The starting design was a 120-residue nanobody (VHH) modeled against uroporphyrinogen-III C-methyltransferase from Cytophagales. All structures, and all gains or losses in binding, were computed rather than measured.

Target: MNSPKLTLVGAGPGDPELITLKAIKALKSADVVLYDHLASQDLLEYAETAELVYVGKRGHKRGISQEQINELIVEKAFEKGHVVRLKGGDPFVFGRGVEEINFVTERGIPASYIPGVSSVNSIGLSGIPLTDRNSADGYWVITGHKKDGSLSSDIALASQSNSTLVILMGMSKLAEIEAIFSSQERTNVPVAIIQHVSTQNEKLAIGTVGSLVALAEENELTNPAVIVIGEVVNALKNGFGEALKEQISIYQRVA

Starting binder: QVQLQESGGGLVQAGGSLRLSCAASGSTDNINIMGWYRQAPGKQRELVAHSFSSGKTGYADSVKGRFTISRDNAKNTVYLQMNSLKPEDTAVYYCNALQFPSEYIIYEYWGQGTQVTVSS

This is the structural model for those sequences.
């Protein structure tokens, strides 16, 4: 009987080649892997001897609750030993990893964490740098809405700064985000919406924040998507972004 | 929708062999992982073996060297050859399939189970 333990593992933004070596080692040593749809299916092949437990949504319906996931982690750890919780991106970047760690450690199960490449760090694959000395003094990464479903008030603060604003989980709040920038007379600030970053199904739309809602609707953009607001959207010369993508039709359709 | 139907269970004496089959029917495109789990009375369900669409396989330590999983992609059927059976292998054996129609959609399916009883 293996001793109970939890390892939270970041799966990366979607491309399985962006997995870390430590993540691969953890998957190979797992007795149970809990995973959802945000982790690439190719990663499950590393868990050759582990029970595979899907905890995500089924089709387009919600999966089990976070409370049920937490209880399942504890149950599997005591029954089987080493539980790997495989989470999309990085578990500490809006991934609820702190909740899972606290829940199991309160119950005597040791826990560890392996970082993953976040969607935040992956926007460069779409030709958009997170920072640039000439375009941004820093960056903010903010949720589009709080636990109660409301828009994070920090978006208004970030909109007044010279920083790049990266909004996760913001697609249901586009009108409110647009209104904030319009009220500050900053409708011409560049914006990008990047759906399915790092994957073959990536969609990219670039425009100005004053037309954020129209940009999303005209390009039929949905979750999962990252919203990037700031001069960094235009920081790279056209040759780099267009040559890198070679999907000129994609840029032309959104522009 | 995918349906999984197990067959091949039964009663066998210790040291004997059985071969389980699991046929997938319905919308079977993109079934990437098929496998077998088992649940003994009073115990939690545990992995027996995986078969990945890549051809890679994996086994629980308790069955390595005795059980072999194989897959017929043309029939969407996975088999479990169980040799050198022990009373500890007595359980209900469940077929499991994971279908990945896209990068972001996963469907999971379970069969109804087939009883394997190994007498001493």
């Amino acid at each position: 009987m293996n001793s109970p333990k939890l390892t939270l593992v970041g799966a990366g933004p979607g491309d399985p080649e962006l997995i870390t070596l430590k993540a691969i080692k953890a998957l190979k040593s797992a007795d149970v892997v809990l995973y959802d749809h945000l982790a690439s299916q190719d990663l499950l092949e590393y868990a050759e001897t582990a029970e595979l437990v899907y905890v995500g949504k089924r089709g387009h319906k919600r999966g089990i609750s976070q409370e049920q996931i937490n209880e399942l982690i504890v149950e599997k750890a005591f029954e089987k030993g080493h539980v790997v919780r495989l989470k999309g991106g990085d578990p500490f970047v809006f991934g609820r990893g702190v909740e899972e760690i606290n829940f199991v450690t309160e119950r005597g199960i040791p826990a560890s964490y392996i970082p993953g490449v976040s969607s935040v760090n992956s926007i460069g694959l779409s030709g958009i740098p997170l920072t640039d000395r000439n375009s941004a003094d820093g960056y903010w990464v903010i949720t589009g809405h709080k636990k109660d479903g409301s828009l994070s008030s920090d978006i208004a603060l970030a909109s007044q700064s010279n920083s790049t604003l990266v909004i996760l989980m913001g697609m249901s709040k586009l009108a409110e985000i647009e209104a904030i920038f319009s009220s500050q007379e900053r409708t011409n600030v560049p914006v990008a919406i990047i759906q399915h970053v790092s994957t073959q199904n990536e969609k990219l739309a670039i425009g100005t924040v004053g037309s954020l809602v129209a940009l999303a609707e005209e390009n039929e953009l949905t979750n999962p998507a990252v919203i990037v607001i700031g001069e960094v959207v235009n920081a790279l010369k056209n040759g780099f972004g267009e040559a890198l993508k070679e999907q000129i039709s994609i840029y032309q359709r959104v522009a | 929708q995918v349906q999984l139907q197990e067959s091949g269970g039964g009663l066998v004496q210790a040291g004997g062999s059985l071969r389980l089959s699991c046929a997938a029917s319905g919308s079977t495109d993109n079934i990437n992982i098929m496998g077998w789990y088992r649940q003994a009375p009073g115990k939690q369900r545990e992995l027996v073996a995986h078969s990945f669409s890549s051809g890679k396989t994996g086994y629980a330590d308790s069955v390595k060297g005795r059980f072999t999983i194989s897959r017929d992609n043309a029939k969407n059927t996975v088999y479990l050859q169980m040799n050198s059976l022990k009373p500890e292998d007595t359980a209900v054996y469940y077929c499991n399939a994971l279908q990945f129609p896209s990068e972001y959609i996963i469907y999971e399916y379970w069969g109804q189970g087939t009883q394997v009883t190994v007498s001493s």

Numbering is sequential along each chain, not by an antibody scheme. The binder's framework residues Y37 and L47 lay along target residues 49–52, while CDR1 and CDR2 met target L44, E45 and E48. CDR3 reached target H37, Q41, Y54, H196 and T199. Each trial mutated the best design so far, termed the parent.

Trial 1 made I106Y in CDR3, where isoleucine rested against target H37 and Y54. The mutation was predicted to be inconsequential and was not kept. Tyrosine contacted target Y35 and Y54 and formed a backbone hydrogen bond with G59, apparently an even exchange.

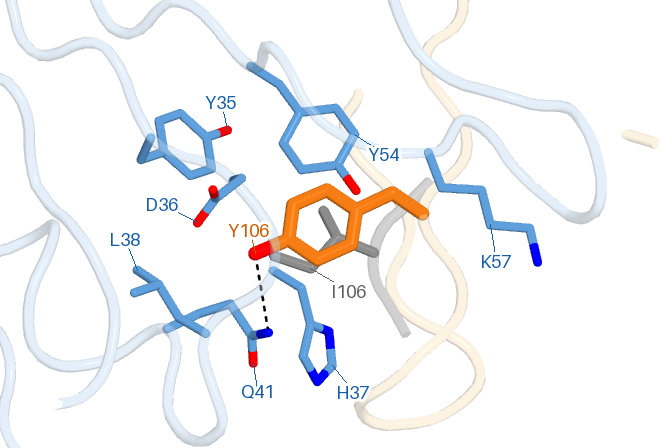
I106Y near target Y35, H37 and Y54, with the old side chain gray, the new one orange and target residues blue. In every panel, a dashed line is a polar contact in that particular model; the text counts only contacts that most of the models share.

Trial 2 made F52Y in CDR2, whose phenylalanine lay against target L44 and E45. This mutation weakened predicted binding and was dropped. The variant could not be placed reliably, so contacts did not explain the loss.

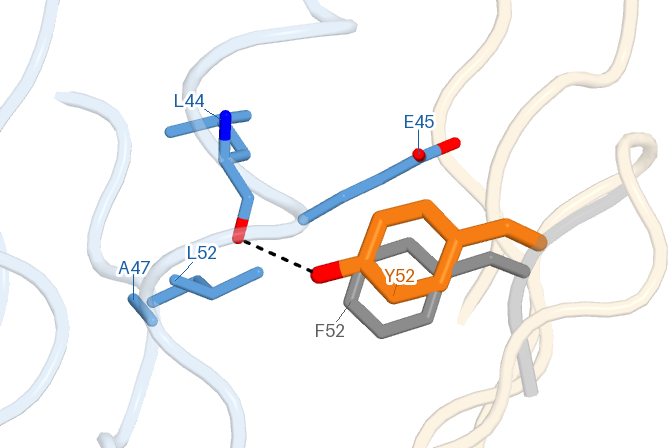
F52Y near target L44, E45 and L52.

Trial 3 combined I33V, I106E and E108I. Binder I33 touched target L44, I106 touched target H37 and Y54, and E108 formed a salt bridge with target R58. Computed binding deteriorated sharply, and the parent stood. No dependable pose emerged; lost nonpolar contact and a lost charge pair were both possible causes.

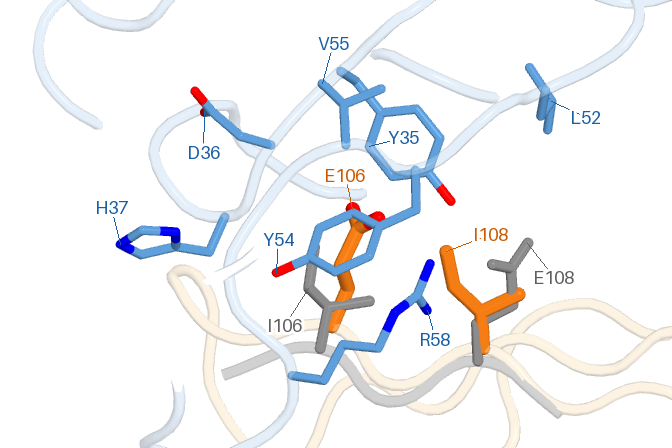
I106E and E108I, overlaid on the parent's pose, near target H37, Y54 and R58.

Trial 4 combined I33L, F100I and Y104W, at residues contacting target L44, Q41 and H196, respectively. Their predicted effect was to weaken binding greatly, and they were discarded. The variant's placement was uncertain, and no single mutation could be blamed.

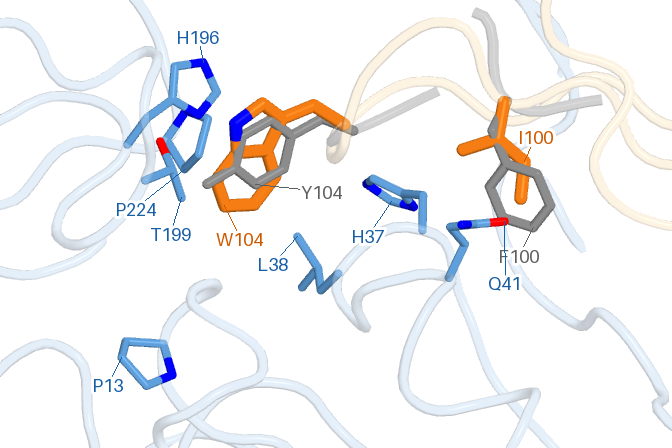
Y104W and F100I near target L38, Q41 and H196.

Trial 5 combined S53I, L98K and I106A. Binder S53 had no persistent contact, L98 grazed target Y35, and I106 met target H37 and Y54. The modeled complex suggested tighter binding, and this variant became the parent. Binder I53 remained uninvolved, K98 reached target L52, A106 kept target Y54, and F100 gained target Y35. A longer side chain at 98 and a smaller one at 106 may have helped CDR3 settle, although neither was tested alone.

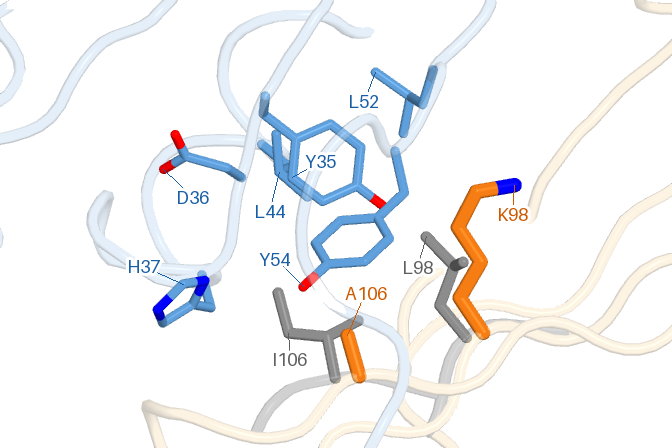
I106A and L98K near target Y35, H37, L52 and Y54.

Trial 6 paired I105T with A106T, where isoleucine brushed target G59 and alanine sat against target Y54. The pair was predicted to be detrimental and was rejected. Both threonines preserved those contacts, leaving the loss unexplained.

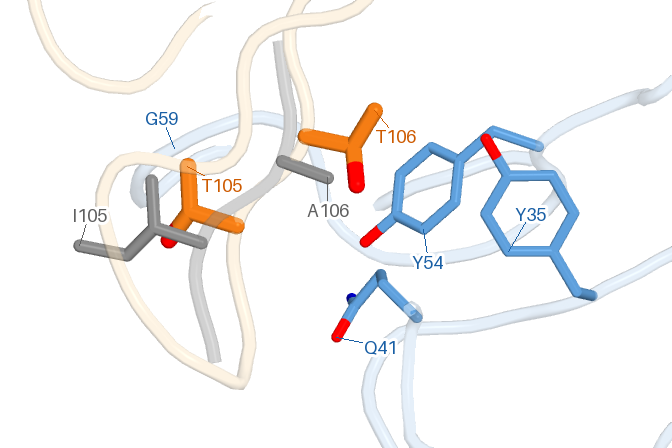
A106T and I105T near target Y54 and G59.

Trial 7 made S102K at a CDR3 position without a stable target partner. The mutation left predicted binding about as it was, and the parent was retained. Binder Y104 gained contact with target L38, but the lysine found no partner either, probably explaining the indifference.

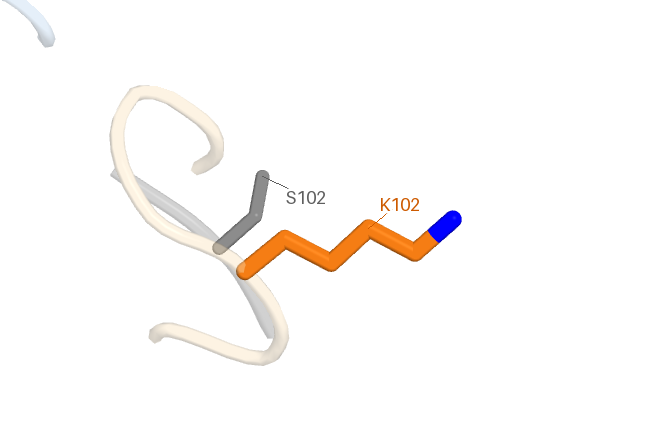
S102K, with no target residue close enough to draw.

Trial 8 made F100Q, replacing a ring that lay against target Y35 and Q41. Computed binding improved greatly, and the variant became the parent. Glutamine stayed against target Q41 and hydrogen-bonded to its backbone. Binder N32 and Y37 gained hydrogen bonds to target Q41 and the L52 backbone, respectively. Contact with target H37 passed from binder Y104 to A106, while Y104 lost a hydrogen bond to target H196 and binder K56 lost contact with target E45. The amide likely satisfied a backbone group that phenylalanine could not.

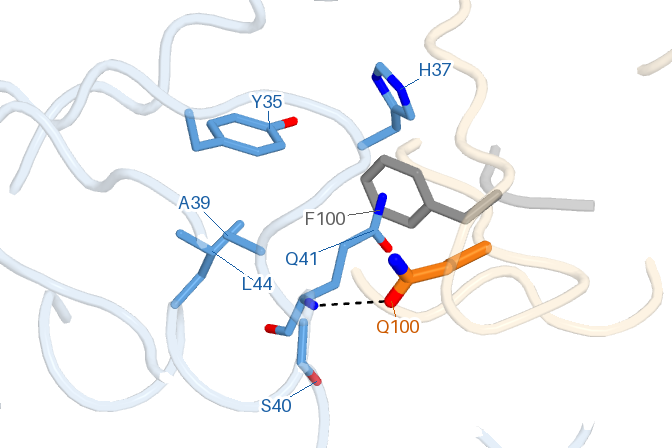
F100Q near target Y35, S40 and Q41.

Trial 9 paired S102K with E103P; serine now grazed target N201, and glutamate rested on target T199. The predicted effect was to strengthen binding, and both were carried forward. Proline contacted target T199 and N201, lysine had no lasting contact, and binder F52 gained target E48. Proline, perhaps by stiffening the loop, was the likelier contributor, since S102K alone had been neutral, albeit in an earlier parent.

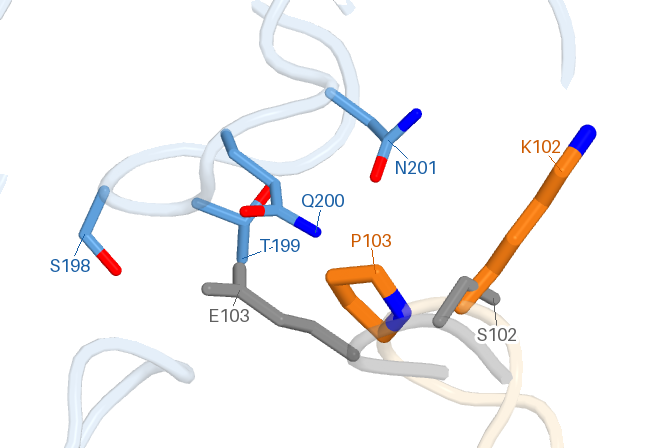
E103P and S102K near target T199 and N201.

Trial 10 made Q100F, replacing the glutamine bonded to the backbone of target Q41. The modeled complex suggested much looser binding, so glutamine stayed. The ring again met target Y35 and Q41, but that backbone bond disappeared, as did the bond from binder N32 to target Q41. Contacts also shifted around CDR2, where H50 exchanged the backbone of target A50 for that of E48. Aromatic contact apparently could not replace the polar network.

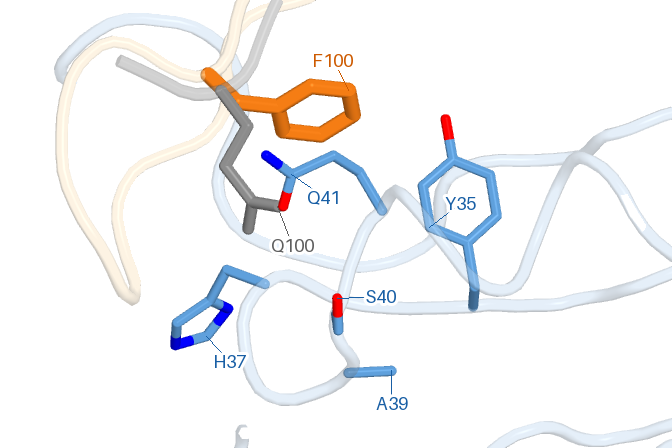
Q100F near target Y35 and Q41.

Trial 11 paired Y104R with E108R. The tyrosine lay among target L38, H196 and P224 and hydrogen-bonded to the P13 backbone; the glutamate touched target Y54. The pair was predicted to be strongly detrimental and was dropped. Without a trustworthy pose, loss of the ring and added positive charge remained only possible explanations.

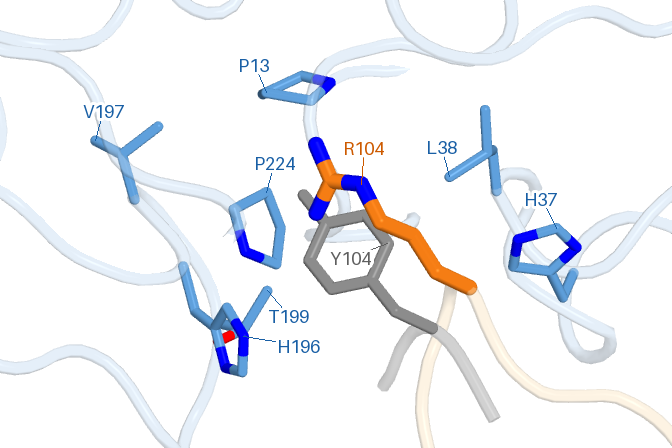
Y104R, overlaid on the parent's pose, near target P13, L38, H196 and P224.

Trial 12 made Q100A at the glutamine engaging target Q41. This mutation weakened predicted binding and was not kept. Alanine still touched target Q41 but made no hydrogen bond, and binder K98 lost its bond to the target L52 backbone. Glutamine's advantage therefore seemed to involve its amide, beyond simply being smaller than phenylalanine.

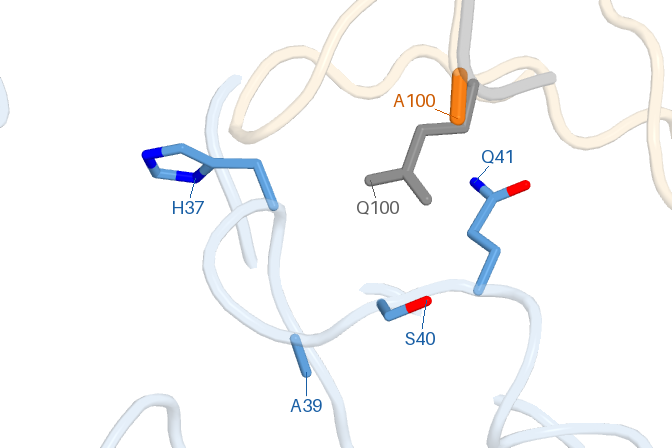
Q100A near target S40 and Q41.

Trial 13 made G58R in CDR2, where glycine only skimmed target E48. Computed binding deteriorated markedly, and the parent stood. Arginine contacted target E48 and bonded to the E45 backbone, and binder K56 gained a salt bridge to target E45. However, binder H50 lost its bond to the target A50 backbone, and F52 lost target E48. The added bulk may have displaced more valuable interactions.

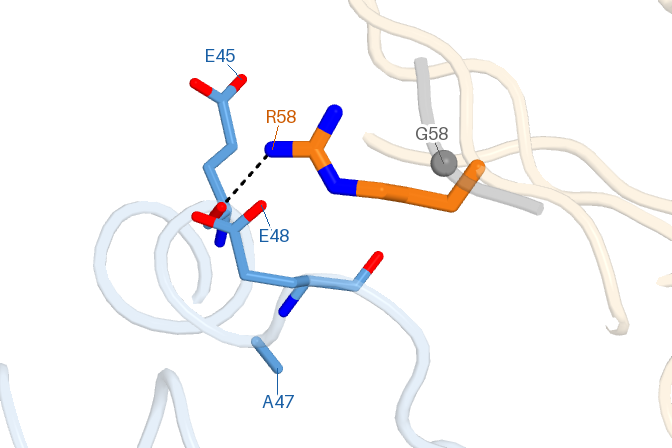
G58R near target E45, A47 and E48.

Trial 14 made Y104F, removing the hydroxyl from a residue that engaged target P13, L38, H196 and P224. The modeled complex suggested essentially unchanged binding, and tyrosine was retained. Phenylalanine lacked the bond to target P13 but kept the other three partners and added target G14 and T199, suggesting that the ring mattered more than the hydroxyl.

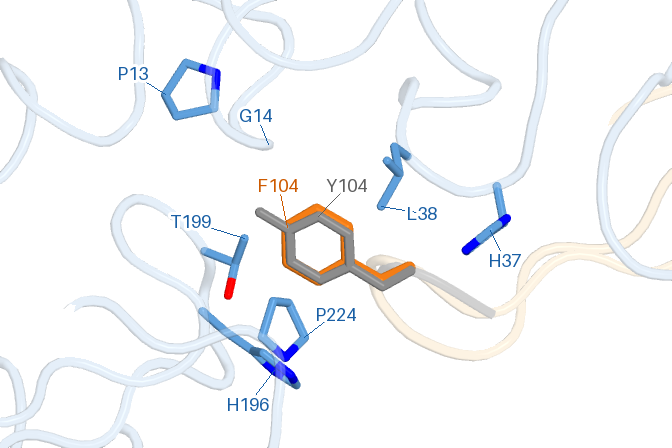
Y104F near target P13, G14, L38, H196 and P224.

The best design came from trial 9 and carried S53I, L98K, F100Q, S102K, E103P and I106A. It was predicted to bind far better than the starting design, with a confidently modeled interface.

Final binder: QVQLQESGGGLVQAGGSLRLSCAASGSTDNINIMGWYRQAPGKQRELVAHSFISGKTGYADSVKGRFTISRDNAKNTVYLQMNSLKPEDTAVYYCNAKQQPKPYIAYEYWGQGTQVTVSS

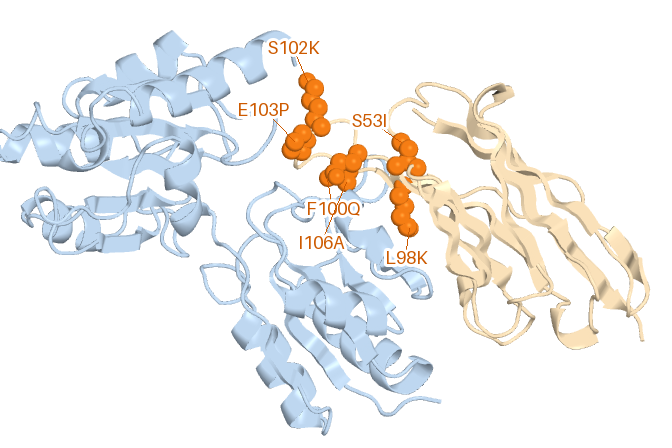
The final complex, with the target pale blue, the binder pale orange and side chains differing from the start as orange spheres.

Overall, the predictions most clearly favored glutamine at binder position 100, hydrogen-bonding to target Q41 alongside binder N32. Either tyrosine or phenylalanine suited position 104, against target L38, H196 and P224. Lysine at 98, proline at 103 and alanine at 106, facing target L52, T199 and Y54, were favored within combinations, although 106 also tolerated tyrosine and 102 mattered little. Binder I33, Y37, L47, H50, F52, S54 and K56 held target residues 44–52 through nonpolar contacts, hydrogen bonds and a salt bridge. The predictions disfavored phenylalanine or alanine at binder position 100, tyrosine at 52 and arginine at 58, as well as paired threonines at 105 and 106 and paired arginines at 104 and 108.